The target is a transcriptional repressor from Eubacteriales, possibly just one domain of the full protein. Its site spans a helical face and the neighbouring strands, with hydrophobic, polar and charged side chains. Our binder is a 65-residue minibinder that meets this surface mainly with its second and third helices.

Target sequence: MADEMLKAKELKTTCRREAILTVLRTAQKPLTAEEVYLAVLPNMHMSVSTAYRTLATLFEKEIVMKEVGQDGKAYFRLNDHRHCHILRCTGCGEVIELSGCPIEPLEKQWAEKTGYQITGHRLELSGLCPKCAAKKDEKPDDK

Starting binder: SMLRDEAIRDLKILRERFANSPILLDRLFYREMERDLRKALRTGSEKGFDDLIRDYKMFMRMKAQ

Here is the predicted structure of the unmutated complex.
């Protein structure tokens, strides 16, 4: 009886966790906690406190990432261990975010070679945006 | 009880800071917590007070940025 109730509780927690992960996976963009909660409700009933607790647990386990936007809201996305991917233009300061990162195979290769469990990386690239690159390629009138 | 008094203090902080927050989910979280505090007070549930305290700490950590 008690073991059956505990297992049922664990199944509900797993279902709620998977519902939130599916929402984040499907969105393919960062979502606020509100967006996550509202997107889950049609398929899985949960309280607001449960949604926050689940997101907090996933963040603590590094399964999702949390970033605070300039609007003061927390945004969540799946942690694919490749999320520190920005390009900064050294000419004008424009910043873009890169989706996807080819570093994951290298992380696996290094984990195998070193025995490390790799828990993350940071990647930031600098360069010239197309507008700044075009200005640099313009030749001044000699003379 | 100690848990009761702590839960009441936590909910006062939530009300002050988040009951009228411009963020909808913050307002909904407060309403849920207030409802659960009323239930815990009505039933004398020490587990209810402990759950409220735990959820308060989790929420405040999520807000610390």

Every structure and binding outcome here is a computer prediction, not a measurement. Each design makes substitutions in the binder and is compared with the template, meaning the best design so far.

What happens to predicted affinity with Asp55 to Glu and Arg61 to Ala together? Both sit in the third helix, where Asp55 forms a salt bridge with the target's Arg53 and Arg61 only grazes its Glu60 and Lys66. Predicted affinity falls, and the model cannot place the binder reliably. A longer acid might misalign the salt bridge, but either substitution could be responsible.

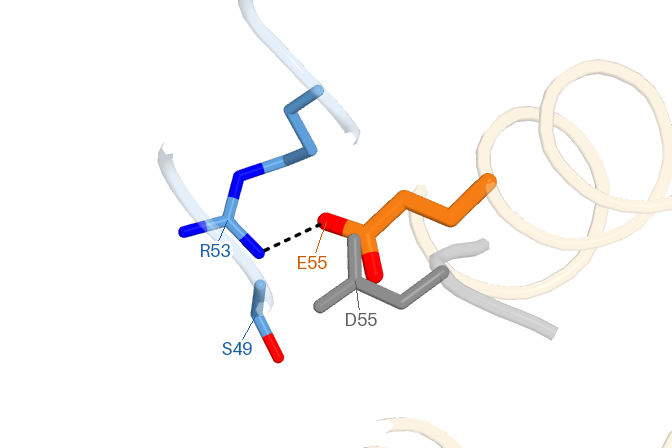
Asp55 to Glu beside the target's Ser49 and Arg53, with the old side chain gray, the new one orange and target residues blue. In every panel, a dashed line is a polar contact in that particular model; the description keeps to bonds found in a majority of the models.

What's the likely effect of Glu32 to Gln? This second-helix glutamate rests against the target's Ser47 and Val48, hydrogen bonding to the backbone of Val48 and Ser49 and to the Ser49 side chain. The prediction is a loss in binding, with no dependable pose. Glutamine has the same reach but no charge, which suggests that these hydrogen bonds need a carboxylate.

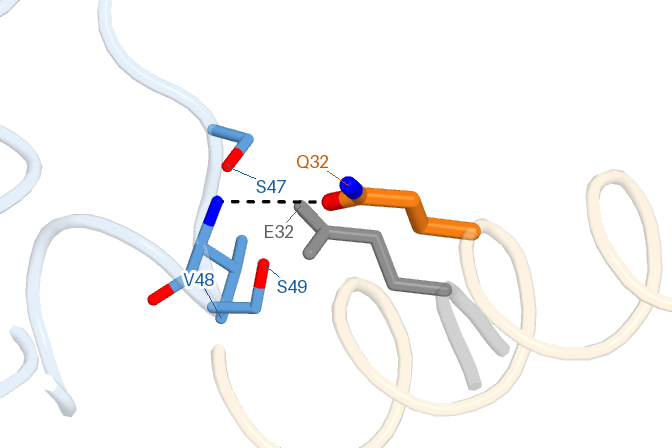
Glu32 to Gln, with the target's Ser47, Val48 and Ser49.

How does Glu32 to Asp look for binding? It keeps the charge facing the target's Val48 and Ser49 on a side chain one carbon shorter. The outlook is poor: predicted binding deteriorates and the pose is uncertain. Aspartate probably cannot reach the same partners.

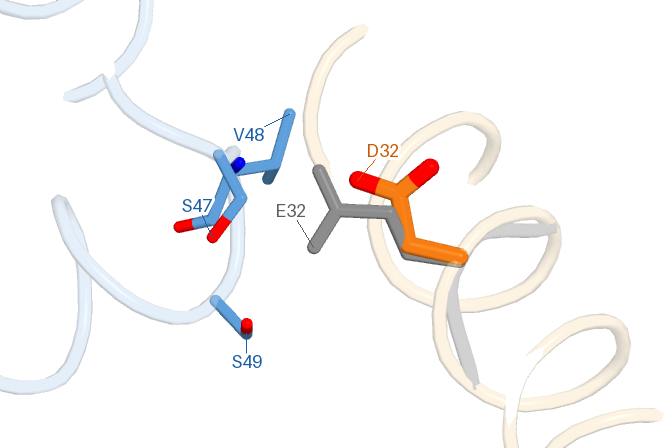
Glu32 to Asp, laid onto the earlier design's pose, with the target's Ser47, Val48 and Ser49.

Where should Glu32 to Tyr stand against the template? An aromatic ring now replaces the acid that bonds to the target's Val48 and Ser49. Binding is expected to be impaired, again without a trustworthy pose. A single hydroxyl on a bulky ring seems a poor substitute for a carboxylate, so the starting design remains the template.

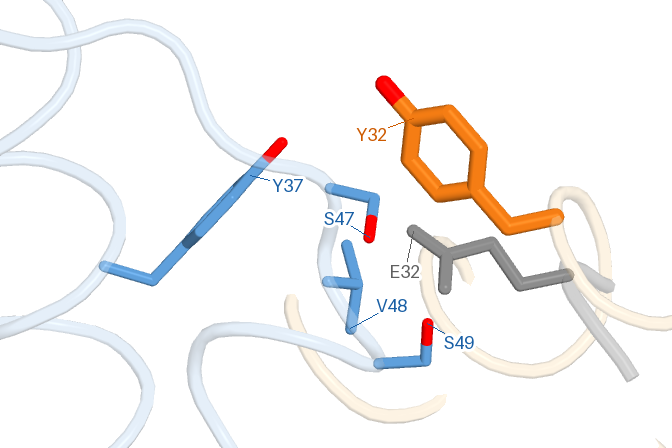
Glu32 to Tyr, with the target's Tyr37, Ser47, Val48 and Ser49.

How does predicted affinity respond to Ile23 to Glu? The isoleucine lies in the loop before the second helix and just brushes the target's Gly72 and Lys73. Predicted affinity rises, and this design becomes the template. Glu23 settles against Lys73, plausibly helped by their opposite charges, though no salt bridge appears. Farther off, the binder's Arg61 gains a backbone hydrogen bond to the target's Lys66, and its Met62 reaches the target's Leu55.

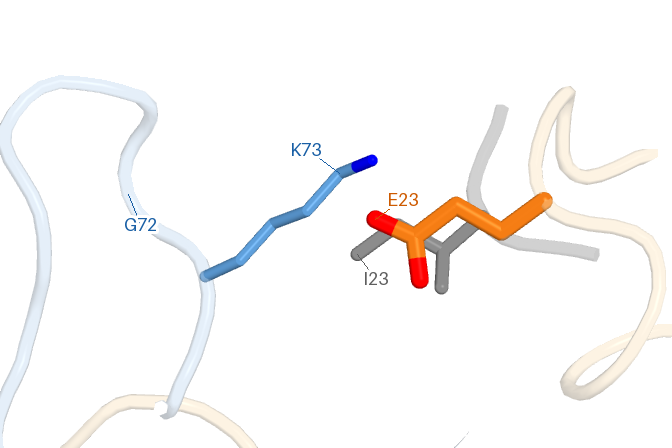
Ile23 to Glu, with the target's Gly72 and Lys73.

What is Leu24 to Ile likely to do? In the new template, this second-helix leucine makes only glancing contact with the target's Glu34. The model expects a loss in binding. Ile24 actually sits more firmly against Glu34, so the contacts don't explain the result.

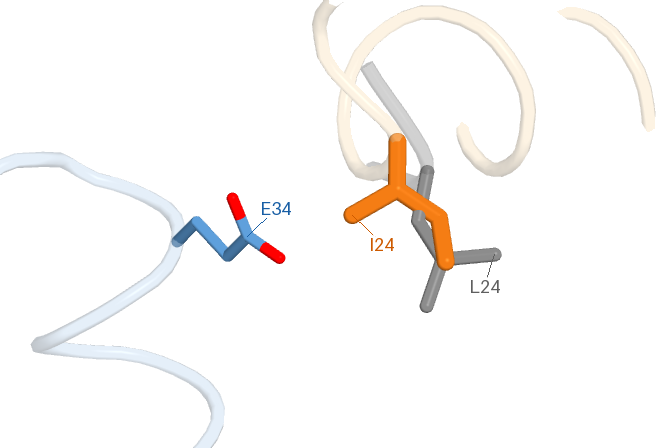
Leu24 to Ile, with the target's Glu34.

How does Leu24 to Tyr look? It puts a larger side chain at the same light contact with the target's Glu34. Predicted binding deteriorates. The tyrosine hardly meets Glu34 either, and the contacts offer no clear cause. Leucine stays, perhaps because it favors a helix more than either replacement does.

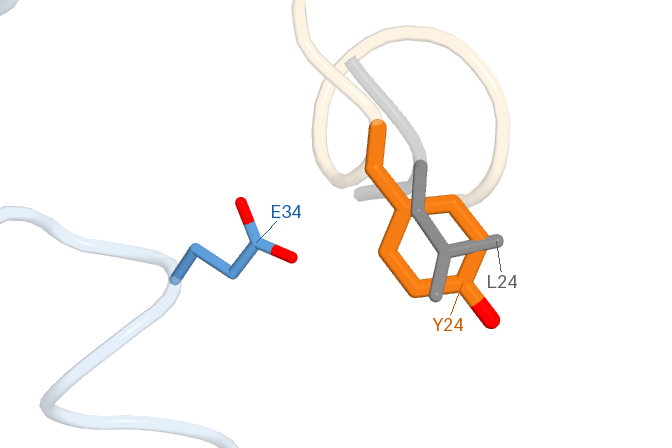
Leu24 to Tyr, with the target's Glu34.

What should we expect from Arg61 to Gln, relative to the template? Near the end of the third helix, Arg61 holds a backbone hydrogen bond to the target's Lys66. Predicted binding is greatly improved, and Gln61 joins Glu23 in the template. The bond survives, the binder's Lys63 adds another backbone bond to Lys66, and its Met62 gains the target's Phe59, although Glu23 slips off Lys73 in this model. Removing a positive charge near Lys66 may let the end of the helix settle closer.

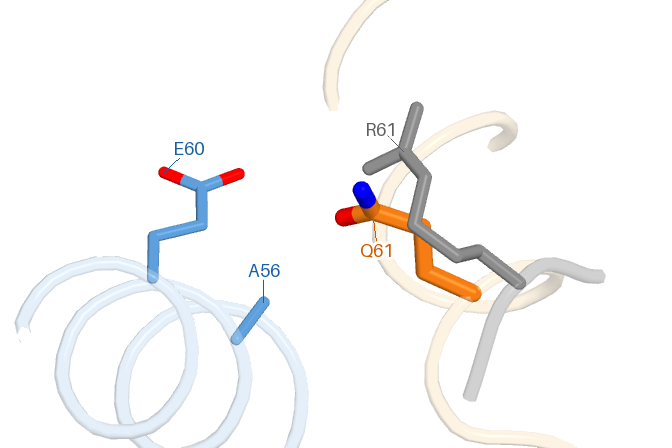
Arg61 to Gln, with the target's Ala56 and Glu60.

Which way does predicted affinity move with Leu25 to Arg? This second-helix leucine nestles among the target's Ala33, Glu34, Tyr37, Val48 and Tyr52. Predicted affinity falls steeply, and no reliable pose emerges. Even with Glu34 nearby, this largely hydrophobic patch seems unable to accommodate a long, charged side chain.

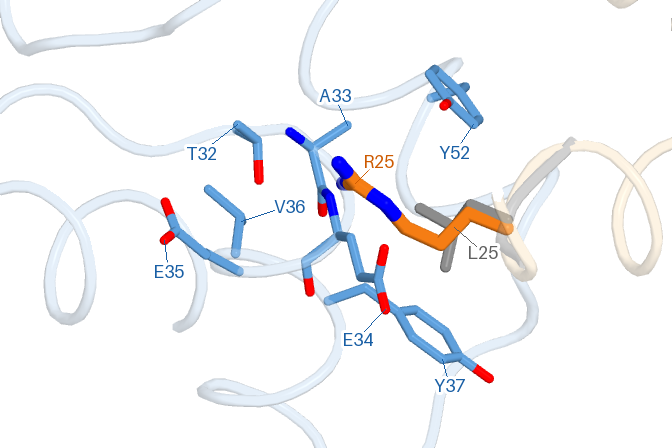
Leu25 to Arg, laid onto the earlier design's pose, with target residues including Ala33, Glu34, Tyr37 and Tyr52.

What's the likely effect of pairing Asp36 to Asn with Met58 to Asn? Asp36, in the second helix, has no lasting contact with the target, while Met58, in the third, leans on the target's Arg53 and Ala56. A gain in binding is predicted, and both asparagines enter the template. Asn36 remains clear of the target, and Asn58 keeps the methionine's partners. The binder's Asp55 now touches the target's Ser49, while its Glu32 stops packing against Ser47 and Val48. A smaller, polar residue may suit the space beside Arg53, but neither substitution is tested alone.

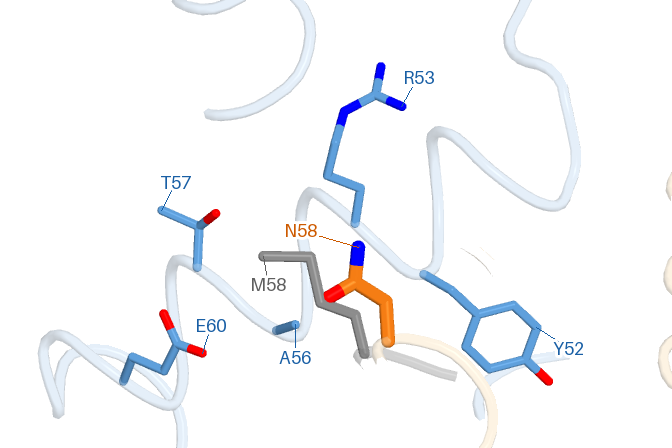
Met58 to Asn, with the target's Tyr52, Arg53, Ala56, Thr57 and Glu60.

How do Leu25 to Lys and Asp26 to Leu look together? Leu25 fills the patch between the target's Ala33, Tyr37, Val48 and Tyr52, and its neighbour Asp26 only skims Tyr52. They look very poor, with predicted binding much weaker and the binder's placement uncertain. Burying a charge at position 25 is a plausible cause, as with arginine, though Leu26 may contribute.

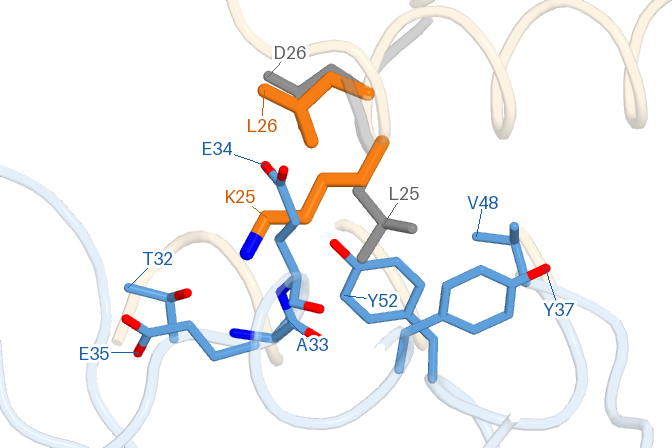
Leu25 to Lys and Asp26 to Leu, laid onto the earlier design's pose, with target residues including Ala33, Glu34, Tyr37, Val48 and Tyr52.

What should Glu32 to Asp do against the current template? Here Glu32 still hydrogen bonds to the backbone of the target's Val48 and Ser49, and to the Ser49 side chain. Binding is expected to be severely impaired. Asp32 makes no consistent contact with the target, supporting the idea that the acid needs glutamate's length.

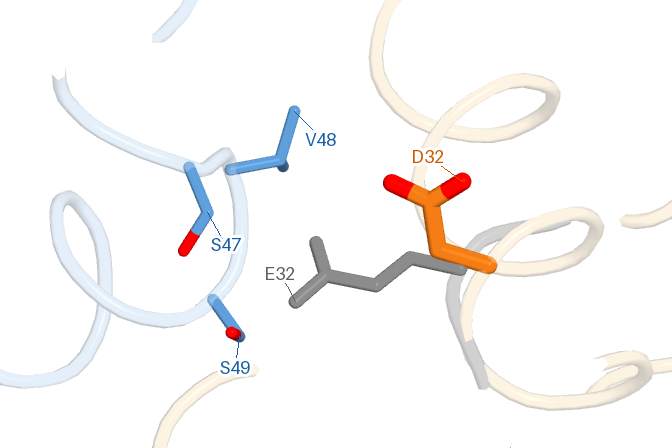
Glu32 to Asp, with the target's Ser47, Val48 and Ser49.

How does predicted affinity change with Asn58 to Leu and Phe59 to His? In the third helix, Asn58 touches the target's Arg53 and Ala56, and Phe59 lies against its Tyr52. Predicted affinity drops sharply. Leu58 trades Ala56 for Tyr52, and His59 both contacts and hydrogen bonds to Tyr52. Elsewhere, the binder's Phe29 shifts from the target's Ser49 to Tyr52, Met62 swaps Leu55 for Ala33, and Gln61 loses its bond to Lys66. The new hydrogen bond apparently cannot pay for this rearrangement, and the blame can't be divided between the substitutions.

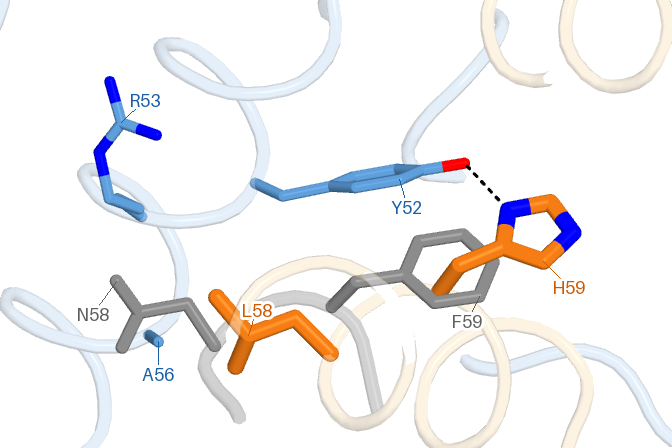
Asn58 to Leu and Phe59 to His, with the target's Tyr52, Arg53 and Ala56.

What's the likely effect of Phe59 to Met? It replaces the ring lying against the target's Tyr52 with a flexible, nonpolar chain. The model predicts no real change, and the template keeps Phe59. Met59 still meets Tyr52, which the binder's Phe29 now touches too. Hydrophobic contact seems sufficient here, with or without a ring.

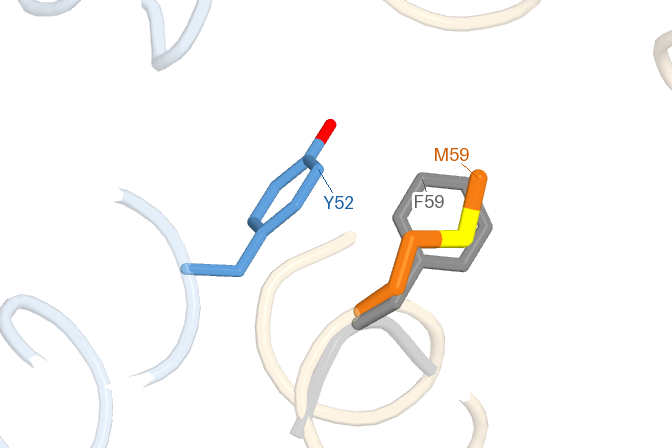
Phe59 to Met, with the target's Tyr52.

How does Leu25 to Glu look for binding? An acid replaces the leucine held by the target's Ala33, Glu34, Tyr37, Val48 and Tyr52. Predicted binding deteriorates badly. Glu25 keeps only Glu34 and Tyr37, and sets its negative charge close to Glu34. The binder's Glu32 gains a hydrogen bond to the target's Ser47, but Asn58 loses Arg53, Met62 loses the target's Phe59, and Lys63 lets go of Lys66. Since charges of both signs fare badly, the patch probably needs a nonpolar occupant.

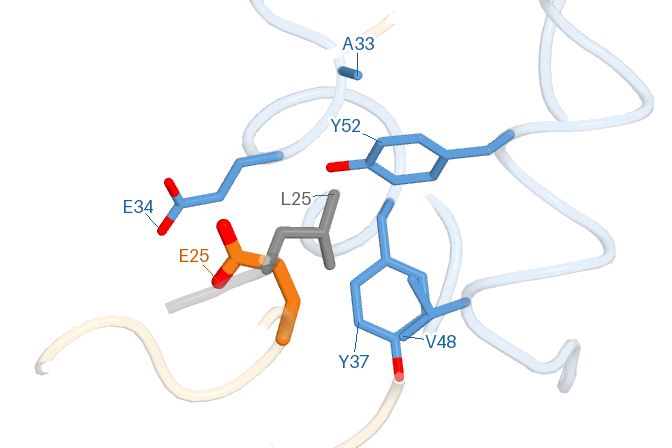
Leu25 to Glu, with the target's Ala33, Glu34, Tyr37, Val48 and Tyr52.

Where is Glu23 to Tyr expected to stand relative to the template? In this template the loop glutamate again rests against the target's Lys73. Predicted binding is impaired. Tyr23 also lies against Lys73, so the loss likely reflects the missing negative charge.

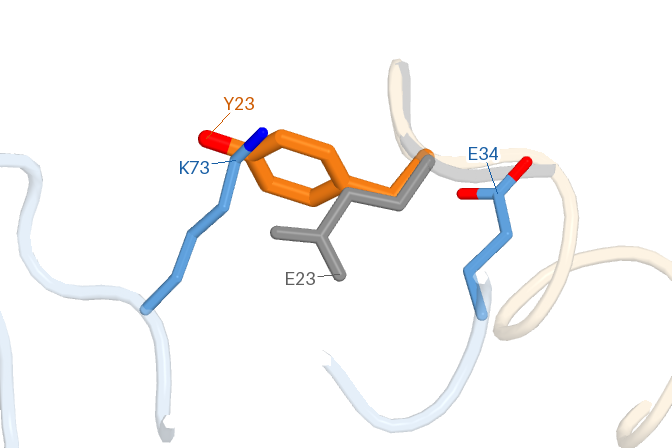
Glu23 to Tyr, with the target's Glu34 and Lys73.

What does Glu23 to Lys do to predicted affinity? It reverses the charge that sits against the target's Lys73. Predicted affinity falls a long way. Lys23 brings positive charge close to Lys73, and although the binder's Glu32 picks up a hydrogen bond to the target's Ser47, Leu25 loses Ala33, Met62 loses the target's Phe59, and Lys63 loses Lys66. The pattern at position 23 points to electrostatics: the acid does best, neutral residues worse, and the base much worse.

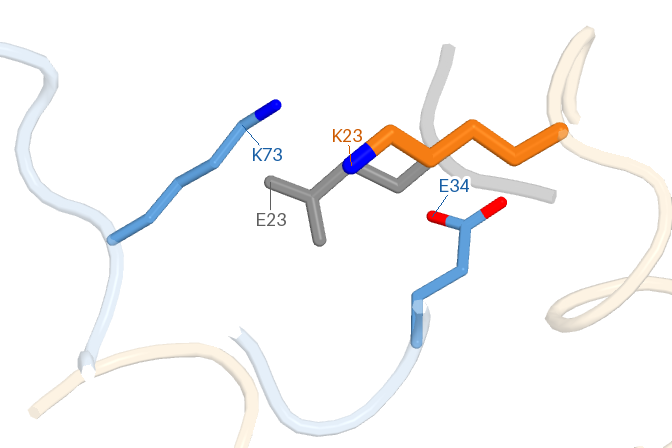
Glu23 to Lys, with the target's Glu34 and Lys73.

What's the likely effect of Met62 to Phe? At the end of the third helix, Met62 tucks among the target's Tyr52, Leu55, Ala56, Phe59 and Phe76. A large loss in binding is predicted. Phe62 keeps most of those partners but exchanges the target's Phe59 for Lys66. The binder's Gln61 and Lys63 both lose their backbone bonds to Lys66, and its Ala64 leaves the target's Val68. The rigid ring may prop the binder's tail away from the strands.

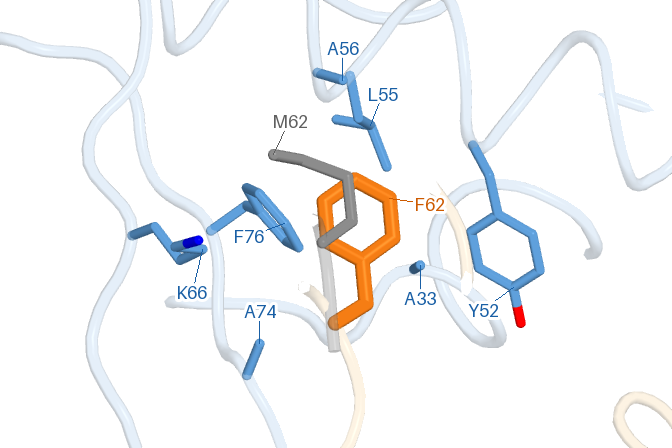
Met62 to Phe, with target residues including Tyr52, Leu55, Ala56, Lys66 and Phe76.

The best design overall carries Ile23 to Glu, Asp36 to Asn, Met58 to Asn and Arg61 to Gln. Its modelled interface is confident, and it is predicted to bind far better than the starting design.

Final binder: SMLRDEAIRDLKILRERFANSPELLDRLFYREMERNLRKALRTGSEKGFDDLIRDYKNFMQMKAQ

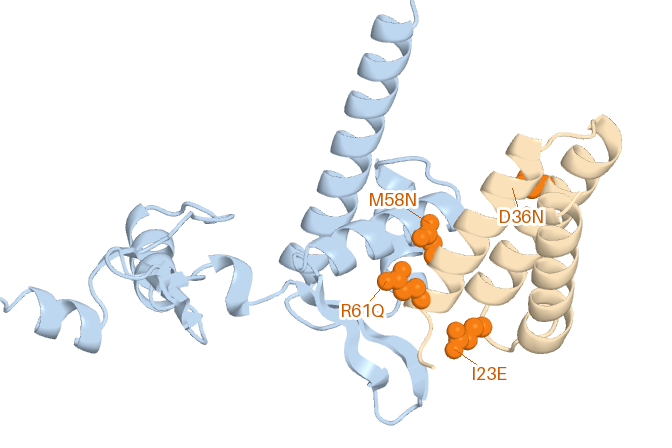
The whole final complex, with the target pale blue, the binder pale orange and side chains that differ from the start as orange spheres.

For this target, the predictions favor an interface built on binder positions 25, 32 and 62. Position 25 suits leucine, filling the patch around the target's Tyr37, Val48 and Tyr52. Position 32 needs both the charge and the reach of glutamate to bond with the target's Val48 and Ser49. Position 62 prefers flexible methionine, which fits among the target's Leu55, Phe59 and Phe76 while leaving the nearby backbone free to bond with Lys66.

Around these anchors, the predictions favor an acid at 23 facing the target's Lys73, leucine at 24, neutral glutamine at 61, and phenylalanine or methionine at 59 against Tyr52. Asp55 keeps its salt bridge to the target's Arg53, though its value is never isolated, and the asparagines at 36 and 58 are supported only as a pair. The predictions argue against any charge at 25, a shorter or uncharged residue at 32, a rigid ring at 62, and positive charge near the target's Lys66 or Lys73.